Reading an Interface Through Its Substitutions: A Minibinder Against the Bacterial Proteasome Activator

The target is the bacterial proteasome activator from Actinomycetes, possibly one domain of it. Every structure and every outcome here is computed, and no experiment stands behind any of them.

Target sequence: MTSTTPAARTADTDVSALLVEARRELDSIANRGIVSAPRAVADTLTTLKELAPTLIPHARTLAAALGDRERSELHELIERTEARSNSRPRADLAYEHLLVLVNQLQELLRWLERAHGISCRRTQAAAARRRGSKEPHPDQPG

The starting design is a 66-residue minibinder.

Starting design: SRDIDDRLWFFGNRTELERRDGRYTLRIIGDDGRVALEVRDLPAANFIEANDIARRIVAEYVEARR

The predicted pose of the binder on its target:
């Protein structure tokens, strides 16, 4: 490949990198078990409230491209996630609030990952299937 | 009474977890927006337990429909 390359693919790669990092962070929170101590809950809520606005615009863009049923469901998820991420729960409800927000963000990610993974995985799966083996073709970043 | 009405997603299934008078009810919402399954009076003393039980109920629901 000559020097024409990589500017056109950068936006899609940036979103994919965002989703990978967000999934890693959310799964770490969920799998570790959320410590119920008030300070840990507050710190985790702050992290999630910063994560939500990085994902929501991408989810809105995805929703605009969906058929009516899926668009309606995703819009509800977006609205509920945004509302919860902008709310300040009472201290005695903070842990419950946190658990719901984690659940909502994980589902947002699932929608976004499916949209990006379906596009990328379908191409890679078709190529792998066609060759009949797991021969990695390392298209190195670039 | 102290009511909670949380929309949760488990395994891609939309649900509602409601607390009313200290008792939790789980509703699984079908693709048509109607309640596909309702399980009242979950054996849960608090939200953490209710959330865990809800996840298990939805897992069984999904398994039964495979």
């Amino acid at each position: 490949m000559t020097s024409t390359t990589p500017a056109a693919r950068t936006a899609d790669t940036d979103v994919s990198a965002l989703l990978v990092e967000a999934r890693r962070e959310l799964d770490s929170i969920a799998n570790r078990g959320i410590v119920s101590a008030p300070r840990a809950v507050a710190d985790t809520l702050t992290t999630l409230k910063e994560l939500a606005p990085t994902l929501i615009p991408h989810a809105r863009t995805l929703a605009a491209a969906l058929g009516d049923r899926e668009r309606s469901e995703l819009h509800e998820l977006i609205e509920r996630t945004e509302a919860r991420s902008n709310s300040r729960p009472r201290a005695d409800l903070a842990y419950e609030h946190l658990l719901v927000l984690v659940n909502q963000l994980q589902e947002l990610l699932r929608w976004l990952e499916r949209a990006h993974g379906i596009s990328c995985r379908r191409t890679q799966a078709a190529a792998a299937r066609r060759r009949g083996s797991k021969e990695p073709h390392p298209d190195q970043p670039g | 009474s102290r009511d909670i009405d949380d929309r949760l997603w488990f395994f891609g299934n939309r649900t509602e977890l409601e607390r009313r008078d200290g008792r939790y009810t789980l509703r699984i919402i079908g693709d048509d927006g109607r309640v596909a399954l309702e399980v009242r009076d979950l054996p849960a003393a608090n939200f953490i337990e209710a959330n865990d039980i809800a996840r298990r109920i939805v897992a069984e629901y999904v398994e039964a429909r495979r």

In the model, the binder lies against target helices rich in charged residues, with a hydrophobic patch around L99 and V100. Its first strand does much of the work. I4 rests on the target's E96, D6 pairs with R84 and touches V100, and R7 pairs with E76 while lying along R80. L8 covers V100 and N103, and W9 sits against L77 and E107 while its backbone hydrogen-bonds to N103. From strand 2, R14 pairs with E76 and R19 with E96. From helix 1, F47 covers E96, L99 and V100, and I48 meets Y95. This design is the first template.

1. Problem: The first candidate carries I4L/D6E, two substitutions on strand 1 that each keep the character of the side chain. What do they do together?
Solution: The candidate is far superior by the score and becomes the template. E6 keeps D6's salt bridge to the target's R84 and its contact with V100, while L4 touches E96 more lightly than I4 did. The listed contacts hardly explain so large a gain, and the pair does not show which substitution matters.

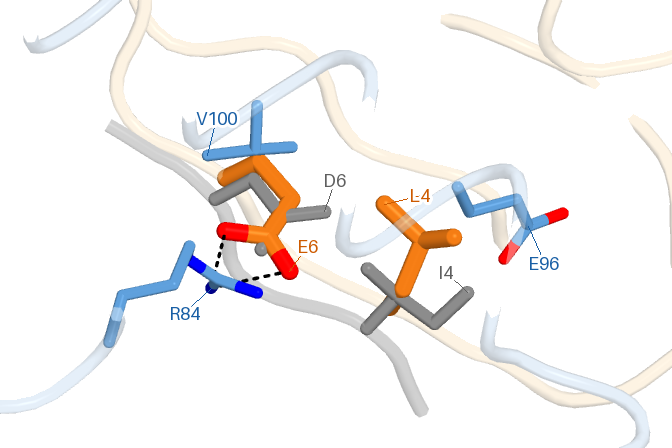
Close-up of I4L/D6E, with the old side chains in gray, the new ones in orange and the target's R84, E96 and V100 in blue. Only one of the repeated predictions is pictured each time, with dashes for its possible hydrogen bonds; the description keeps to bonds found in a majority of the models.

2. Problem: R2Y/E6K changes the loop before strand 1 and a position on the strand itself. Can the binder take both?
Solution: Predicted affinity decreases sharply, and the template stays. R2 had paired with the target's D92, though close to the like-charged R90; Y2 only grazes R84. E6 had paired with R84, but K6 finds no lasting partner, and the binder moves. Lysine probably fails beside R84 because both are positive, though the pair leaves the blame shared.

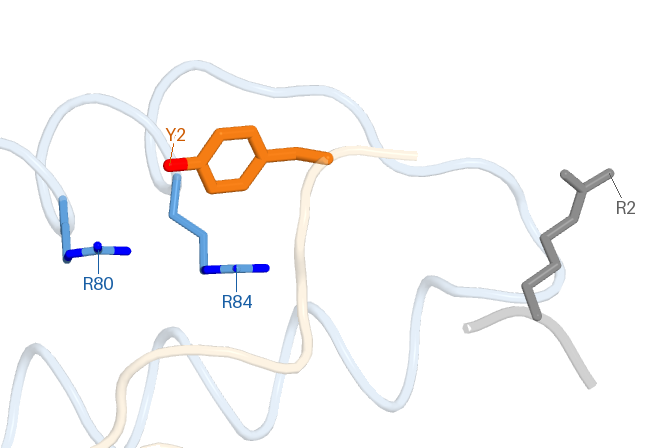
Close-up of R2Y, with the old binder laid onto the new pose and the target's R80 and R84 drawn.

3. Problem: R7Y/R14Y swaps two arginines, on neighboring strands, for tyrosines. Can aromatic rings stand in for them?
Solution: The candidate is far inferior by the score, so the template is kept. Both arginines had formed salt bridges with the target's E76, and R7 also lay along R80. The model now gives no placement worth trusting. A likely reason is that tyrosine has no positive charge to offer E76.

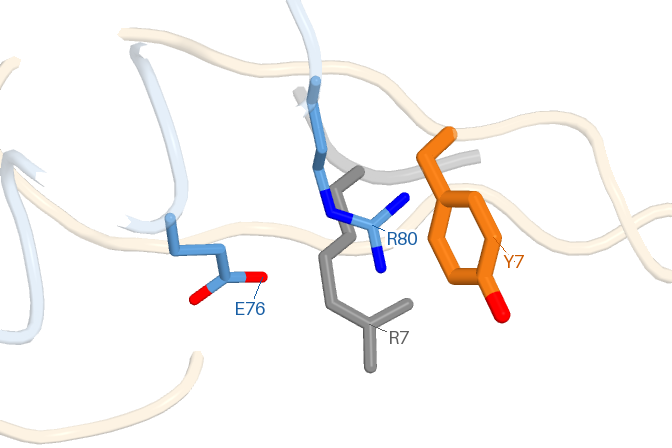
Close-up of R7Y, with the variant laid onto the earlier design's pose and the target's E76 and R80 drawn.

4. Problem: E6D/R19N shortens an acid on strand 1 and removes a charge on strand 2. Is this a mild change?
Solution: It is not: predicted affinity drops by a wide margin, and the template is unchanged. E6 had held the target's R84 and R19 had held E96; no reliable pose remains. Aspartate at 6 already paired with R84 in the starting design, so the lost charge at 19 is a plausible cause, but the pair cannot prove it.

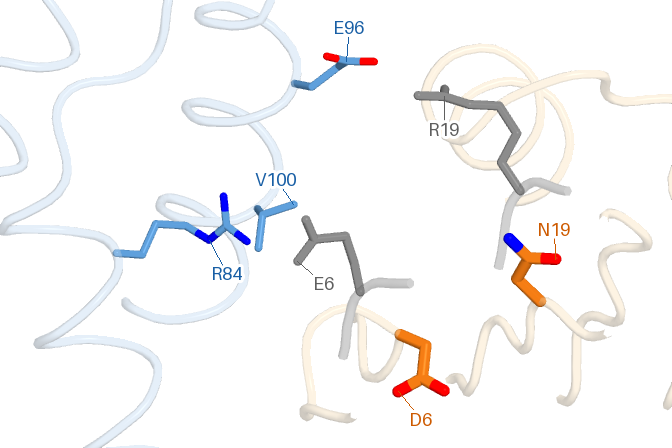
Close-up of E6D/R19N, with the target's R84, E96 and V100 drawn.

5. Problem: L8K/F47P alters one hydrophobic residue on strand 1 and another on helix 1. How much do they matter?
Solution: The result is far inferior by the score, and the template holds. L8 had covered the target's V100 and N103, and F47 had covered E96, L99 and V100. The predicted pose can no longer be relied on. Losing greasy surface against V100 probably hurts, but the two effects cannot be separated.

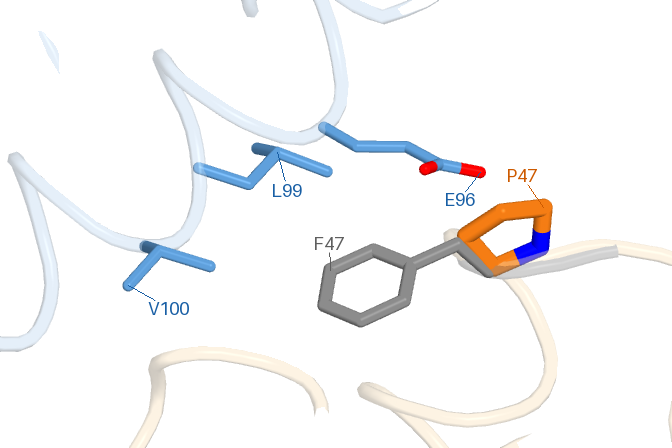
Close-up of F47P, with the variant laid onto the earlier design's pose and the target's E96, L99 and V100 drawn.

6. Problem: R7M/R19Y replaces two arginines, one on each of the first two strands, with uncharged side chains. Does size make up for charge?
Solution: Apparently not, as predicted affinity falls steeply and the template remains. M7 still lies against the target's R80 but cannot keep R7's salt bridge to E76. Y19 finds no lasting contact where R19 had paired with E96. Two lost charge pairs fit the result, with neither singled out.

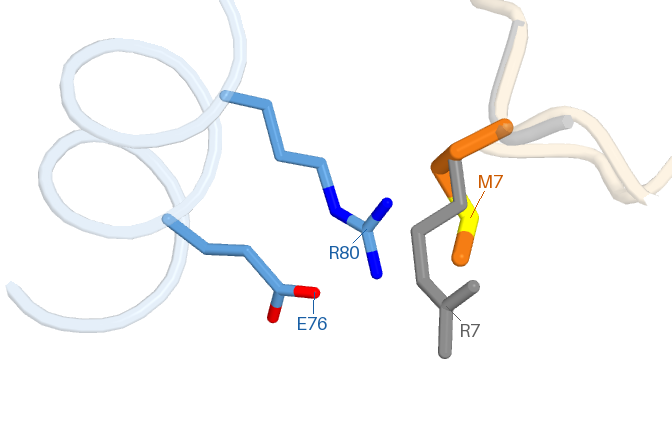
Close-up of R7M, with the target's E76 and R80 drawn.

7. Problem: R7E reverses the charge at a single position on strand 1. Could an acid do better there?
Solution: This candidate is far inferior by the score, and the template carries on. E7 does gain a salt bridge to the target's R80, W9 also reaches R80, and D31 pairs with R69. What disappears is R7's bridge to E76. The new acid shares E76's negative charge, which may outweigh the gains.

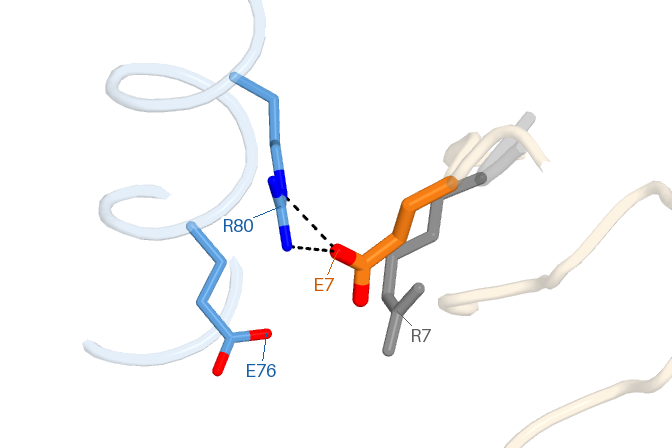
Close-up of R7E, with the target's E76 and R80 drawn.

8. Problem: R2I puts a greasy side chain in the loop before strand 1. Does the edge of the interface welcome it?
Solution: Predicted affinity decreases greatly, leaving the template in place. R2 had paired with the target's D92 while sitting near R90. I2 settles on nothing, and the whole binder moves. Isoleucine probably suits this charged surroundings poorly because it cannot form a salt bridge.

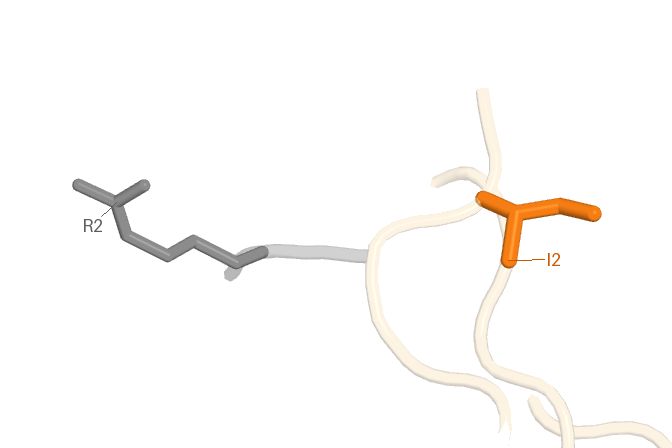
Close-up of R2I, with the old binder laid onto the new pose and no target residue near enough to be drawn.

9. Problem: F10K exchanges an aromatic residue late in strand 1 for a charged one. Is this position free to change?
Solution: No, the candidate scores far below the template, which stands. F10 had only a slight contact with the target's N103, yet the model loses its trustworthy pose. So small a contact does not explain so large a loss.

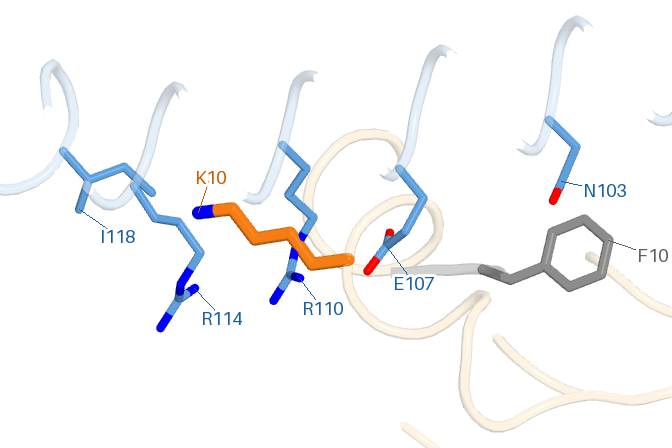
Close-up of F10K, with the variant laid onto the earlier design's pose and the target's N103, E107, R110, R114 and I118 drawn.

10. Problem: L4V/D31Y trims a side chain on strand 1 and replaces an acid in a loop. What follows?
Solution: Predicted affinity drops heavily, and the template is retained. V4 loses the light touch L4 had on the target's E96. Y31 makes no lasting contact, although D31 had sat near the like-charged E73. The binder also moves, and R19's salt bridge to E96 is lost, which may matter more than either substituted side chain.

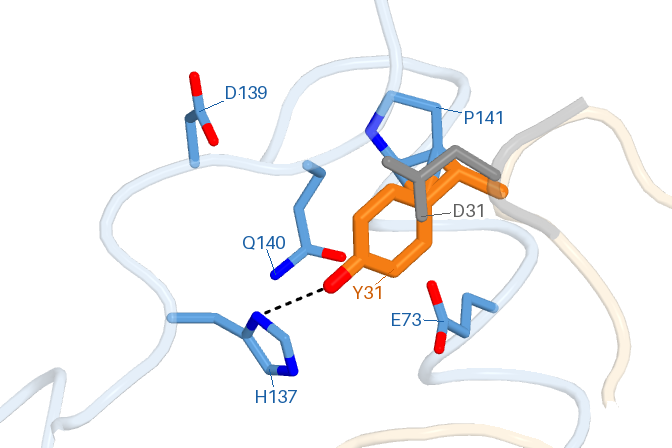
Close-up of D31Y, with the old binder laid onto the new pose and the target's E73, H137, D139, Q140 and P141 drawn.

11. Problem: F47T places a small polar residue on helix 1. Can a hydrogen bond replace an aromatic ring?
Solution: Not here, since the candidate is far inferior by the score and the template survives. T47 does hydrogen-bond to the target's E96, but F47's contacts with L99 and V100 are gone. Threonine is probably too small and too polar to cover that greasy patch.

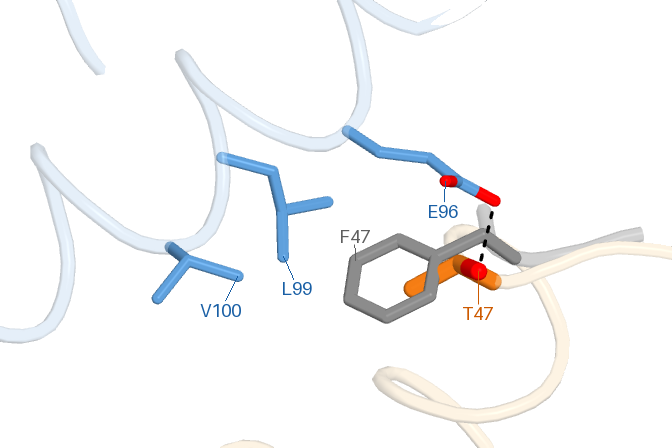
Close-up of F47T, with the target's E96, L99 and V100 drawn.

12. Problem: R2E flips the charge in the loop before strand 1. Would an acid serve this spot?
Solution: It would: the candidate is superior by the score, a clear gain, and becomes the new template. R2 had paired with the target's D92 but sat close to R90, positive beside positive. E2 forms a salt bridge with R90 instead. Opposite charges now meet, which likely accounts for the improvement.

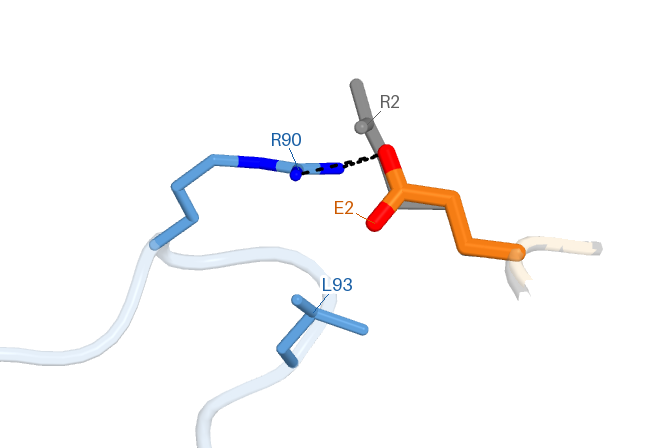
Close-up of R2E, with the old binder laid onto the new pose and the target's R90 and L93 drawn.

13. Problem: R19F tests strand 2 with a large aromatic residue, on its own. Does bulk suffice?
Solution: Predicted affinity decreases by a large margin, so the template stays as it was. R19 had paired with the target's E96; F19 keeps no lasting contact. Phenylalanine carries no charge to answer the glutamate, the likeliest reason for the loss.

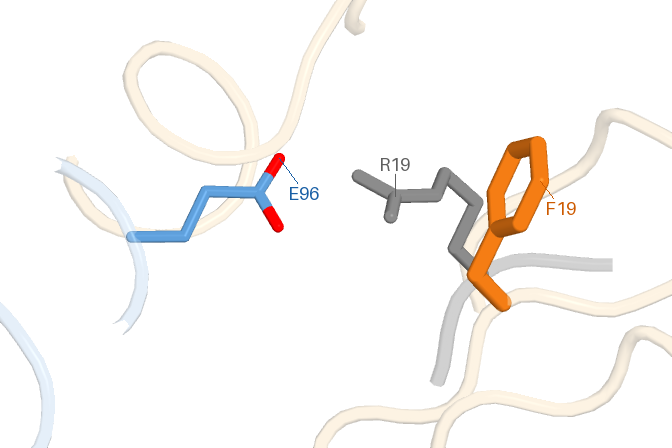
Close-up of R19F, with the target's E96 drawn.

14. Problem: E6G/L8E strips one strand 1 position bare and puts an acid at another. Can the strand still hold?
Solution: The candidate is far inferior by the score, and the template is not replaced. E6 had bridged to the target's R84, and L8 had covered V100 and N103. No dependable pose survives. Glycine has no side chain to reach R84, though L8E may be equally to blame.

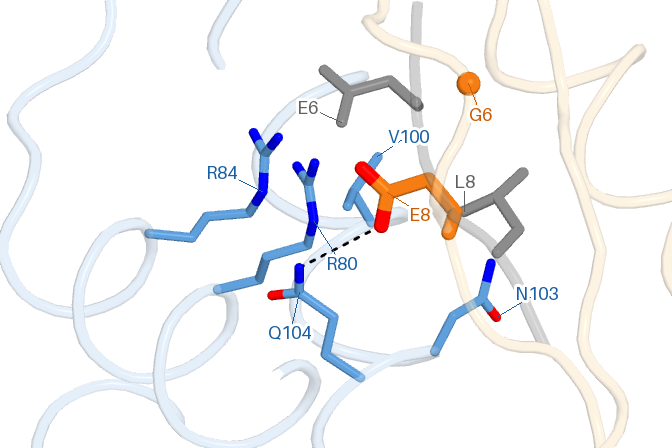
Close-up of E6G/L8E, with the target's R80, R84, V100, N103 and Q104 drawn.

15. Problem: G12D adds a charged side chain in the loop after strand 1. Is there room for it?
Solution: Predicted affinity falls far, and the template persists. G12 had only brushed the target's E107 and R110, and the model now offers no firm placement. The contacts do not explain this; perhaps the loop needs glycine's flexibility.

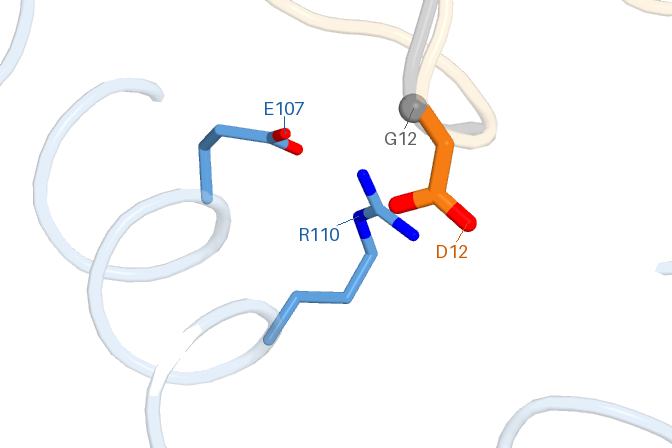
Close-up of G12D, with the variant laid onto the earlier design's pose and the target's E107 and R110 drawn.

16. Problem: R19E reverses the charge on strand 2. Does the sign matter?
Solution: It seems to, because the candidate is far inferior by the score and the template endures. R19 had paired with the target's E96, and no credible pose remains. Glutamate facing glutamate would probably repel.

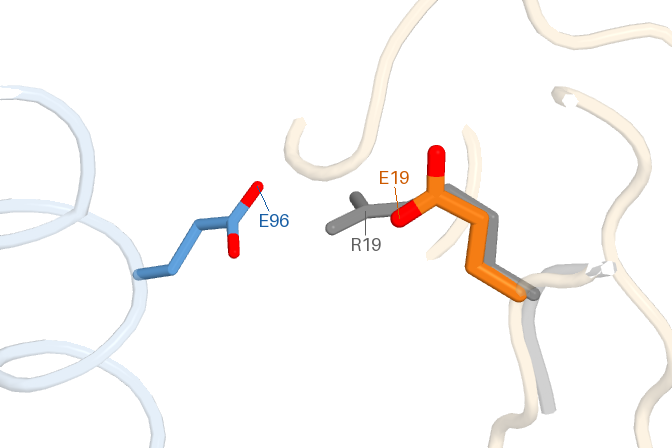
Close-up of R19E, with the variant laid onto the earlier design's pose and the target's E96 drawn.

17. Problem: R66E reverses the charge at the binder's last residue. Does the tail feel it?
Solution: Hardly: the score is about level, predicted affinity is essentially unchanged, and the template is kept. Neither R66 nor E66 holds a lasting contact with the target, which fits the flat result.

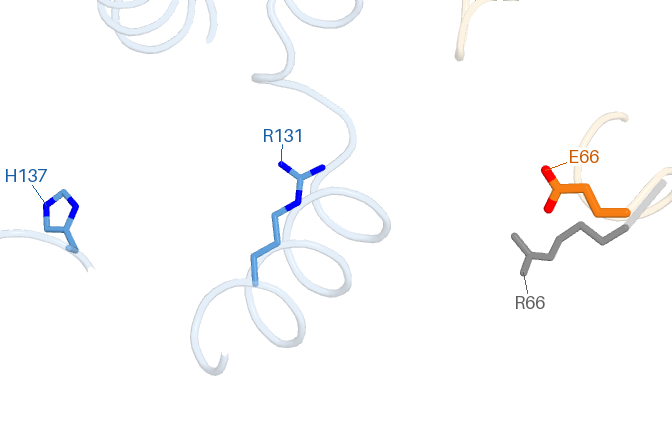
Close-up of R66E, with the target's R131 and H137 drawn.

18. Problem: L4A/R66K shrinks a strand 1 residue and makes a like-for-like swap at the tail. Is either one costly?
Solution: Together they are, with a large drop in predicted affinity, and the template remains. A4 touches the target's E96 as lightly as L4 did, and position 66 makes no lasting contact either way, yet the binder moves. Alanine's smaller size is the likelier culprit, though not an isolated one.

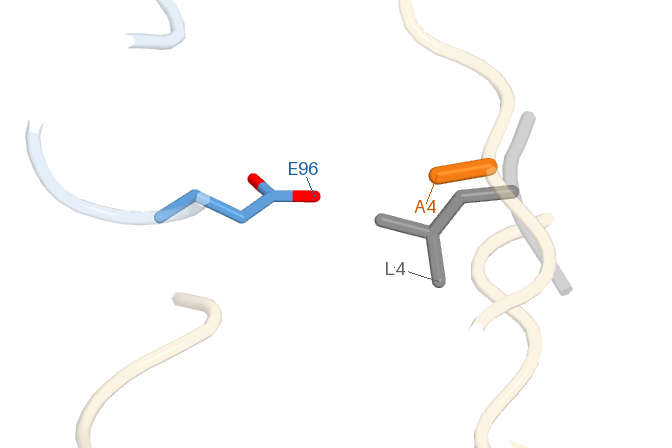
Close-up of L4A, with the target's E96 drawn.

19. Problem: E6A/E63D removes an acid from strand 1 and shortens another on helix 1. What is the effect?
Solution: The candidate is far inferior by the score, and the template is still in force. E6 had paired with the target's R84 and touched V100, while E63 had no lasting contact. The pose is no longer reliable. Alanine cannot supply the charge R84 meets, a probable reason, though E63D came along too.

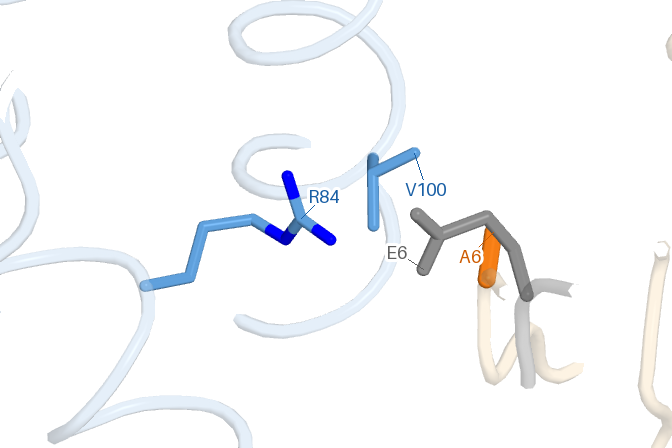
Close-up of E6A, with the target's R84 and V100 drawn.

The best design overall is therefore the one from candidate 12, which joins R2E to the earlier I4L/D6E. It is far superior to the starting design by the score.

Final design: SEDLDERLWFFGNRTELERRDGRYTLRIIGDDGRVALEVRDLPAANFIEANDIARRIVAEYVEARR

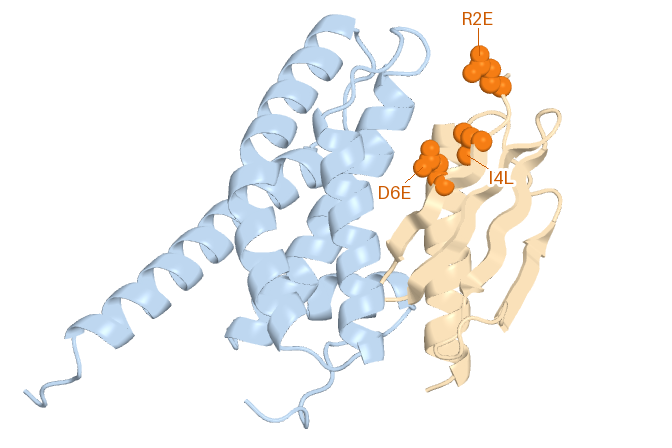
The whole final complex, with the target in pale blue, the binder in pale orange and the side chains that differ from the start as orange spheres.

What does this target want from a binder? The predictions favor matching its charges one by one. An acid at position 2 suits R90, where tyrosine and isoleucine fare badly, the tyrosine only in a pair. An acid at 6 suits R84; lysine, glycine and alanine all lose there, but always alongside another substitution, and glutamate's edge over aspartate is not isolated. Arginine at 7 and 19 answers E76 and E96, and reversing either charge alone is heavily penalized. Arginine at 14 also meets E76, though it was changed only together with 7.

Between these charges, the predictions favor greasy surface: a large aromatic at 47 over L99 and V100, and, with less certainty, leucine at 8. Leucine at 4 sits in the best design, and smaller residues there lose, but only in pairs. W9 and I48 make good modelled contacts and were never varied. F10 and G12 are best left alone despite their slight contacts, while the tail at 66 tolerates a charge reversal. Above all, avoid placing like charges together, or trading the aromatic at 47 for a small polar residue.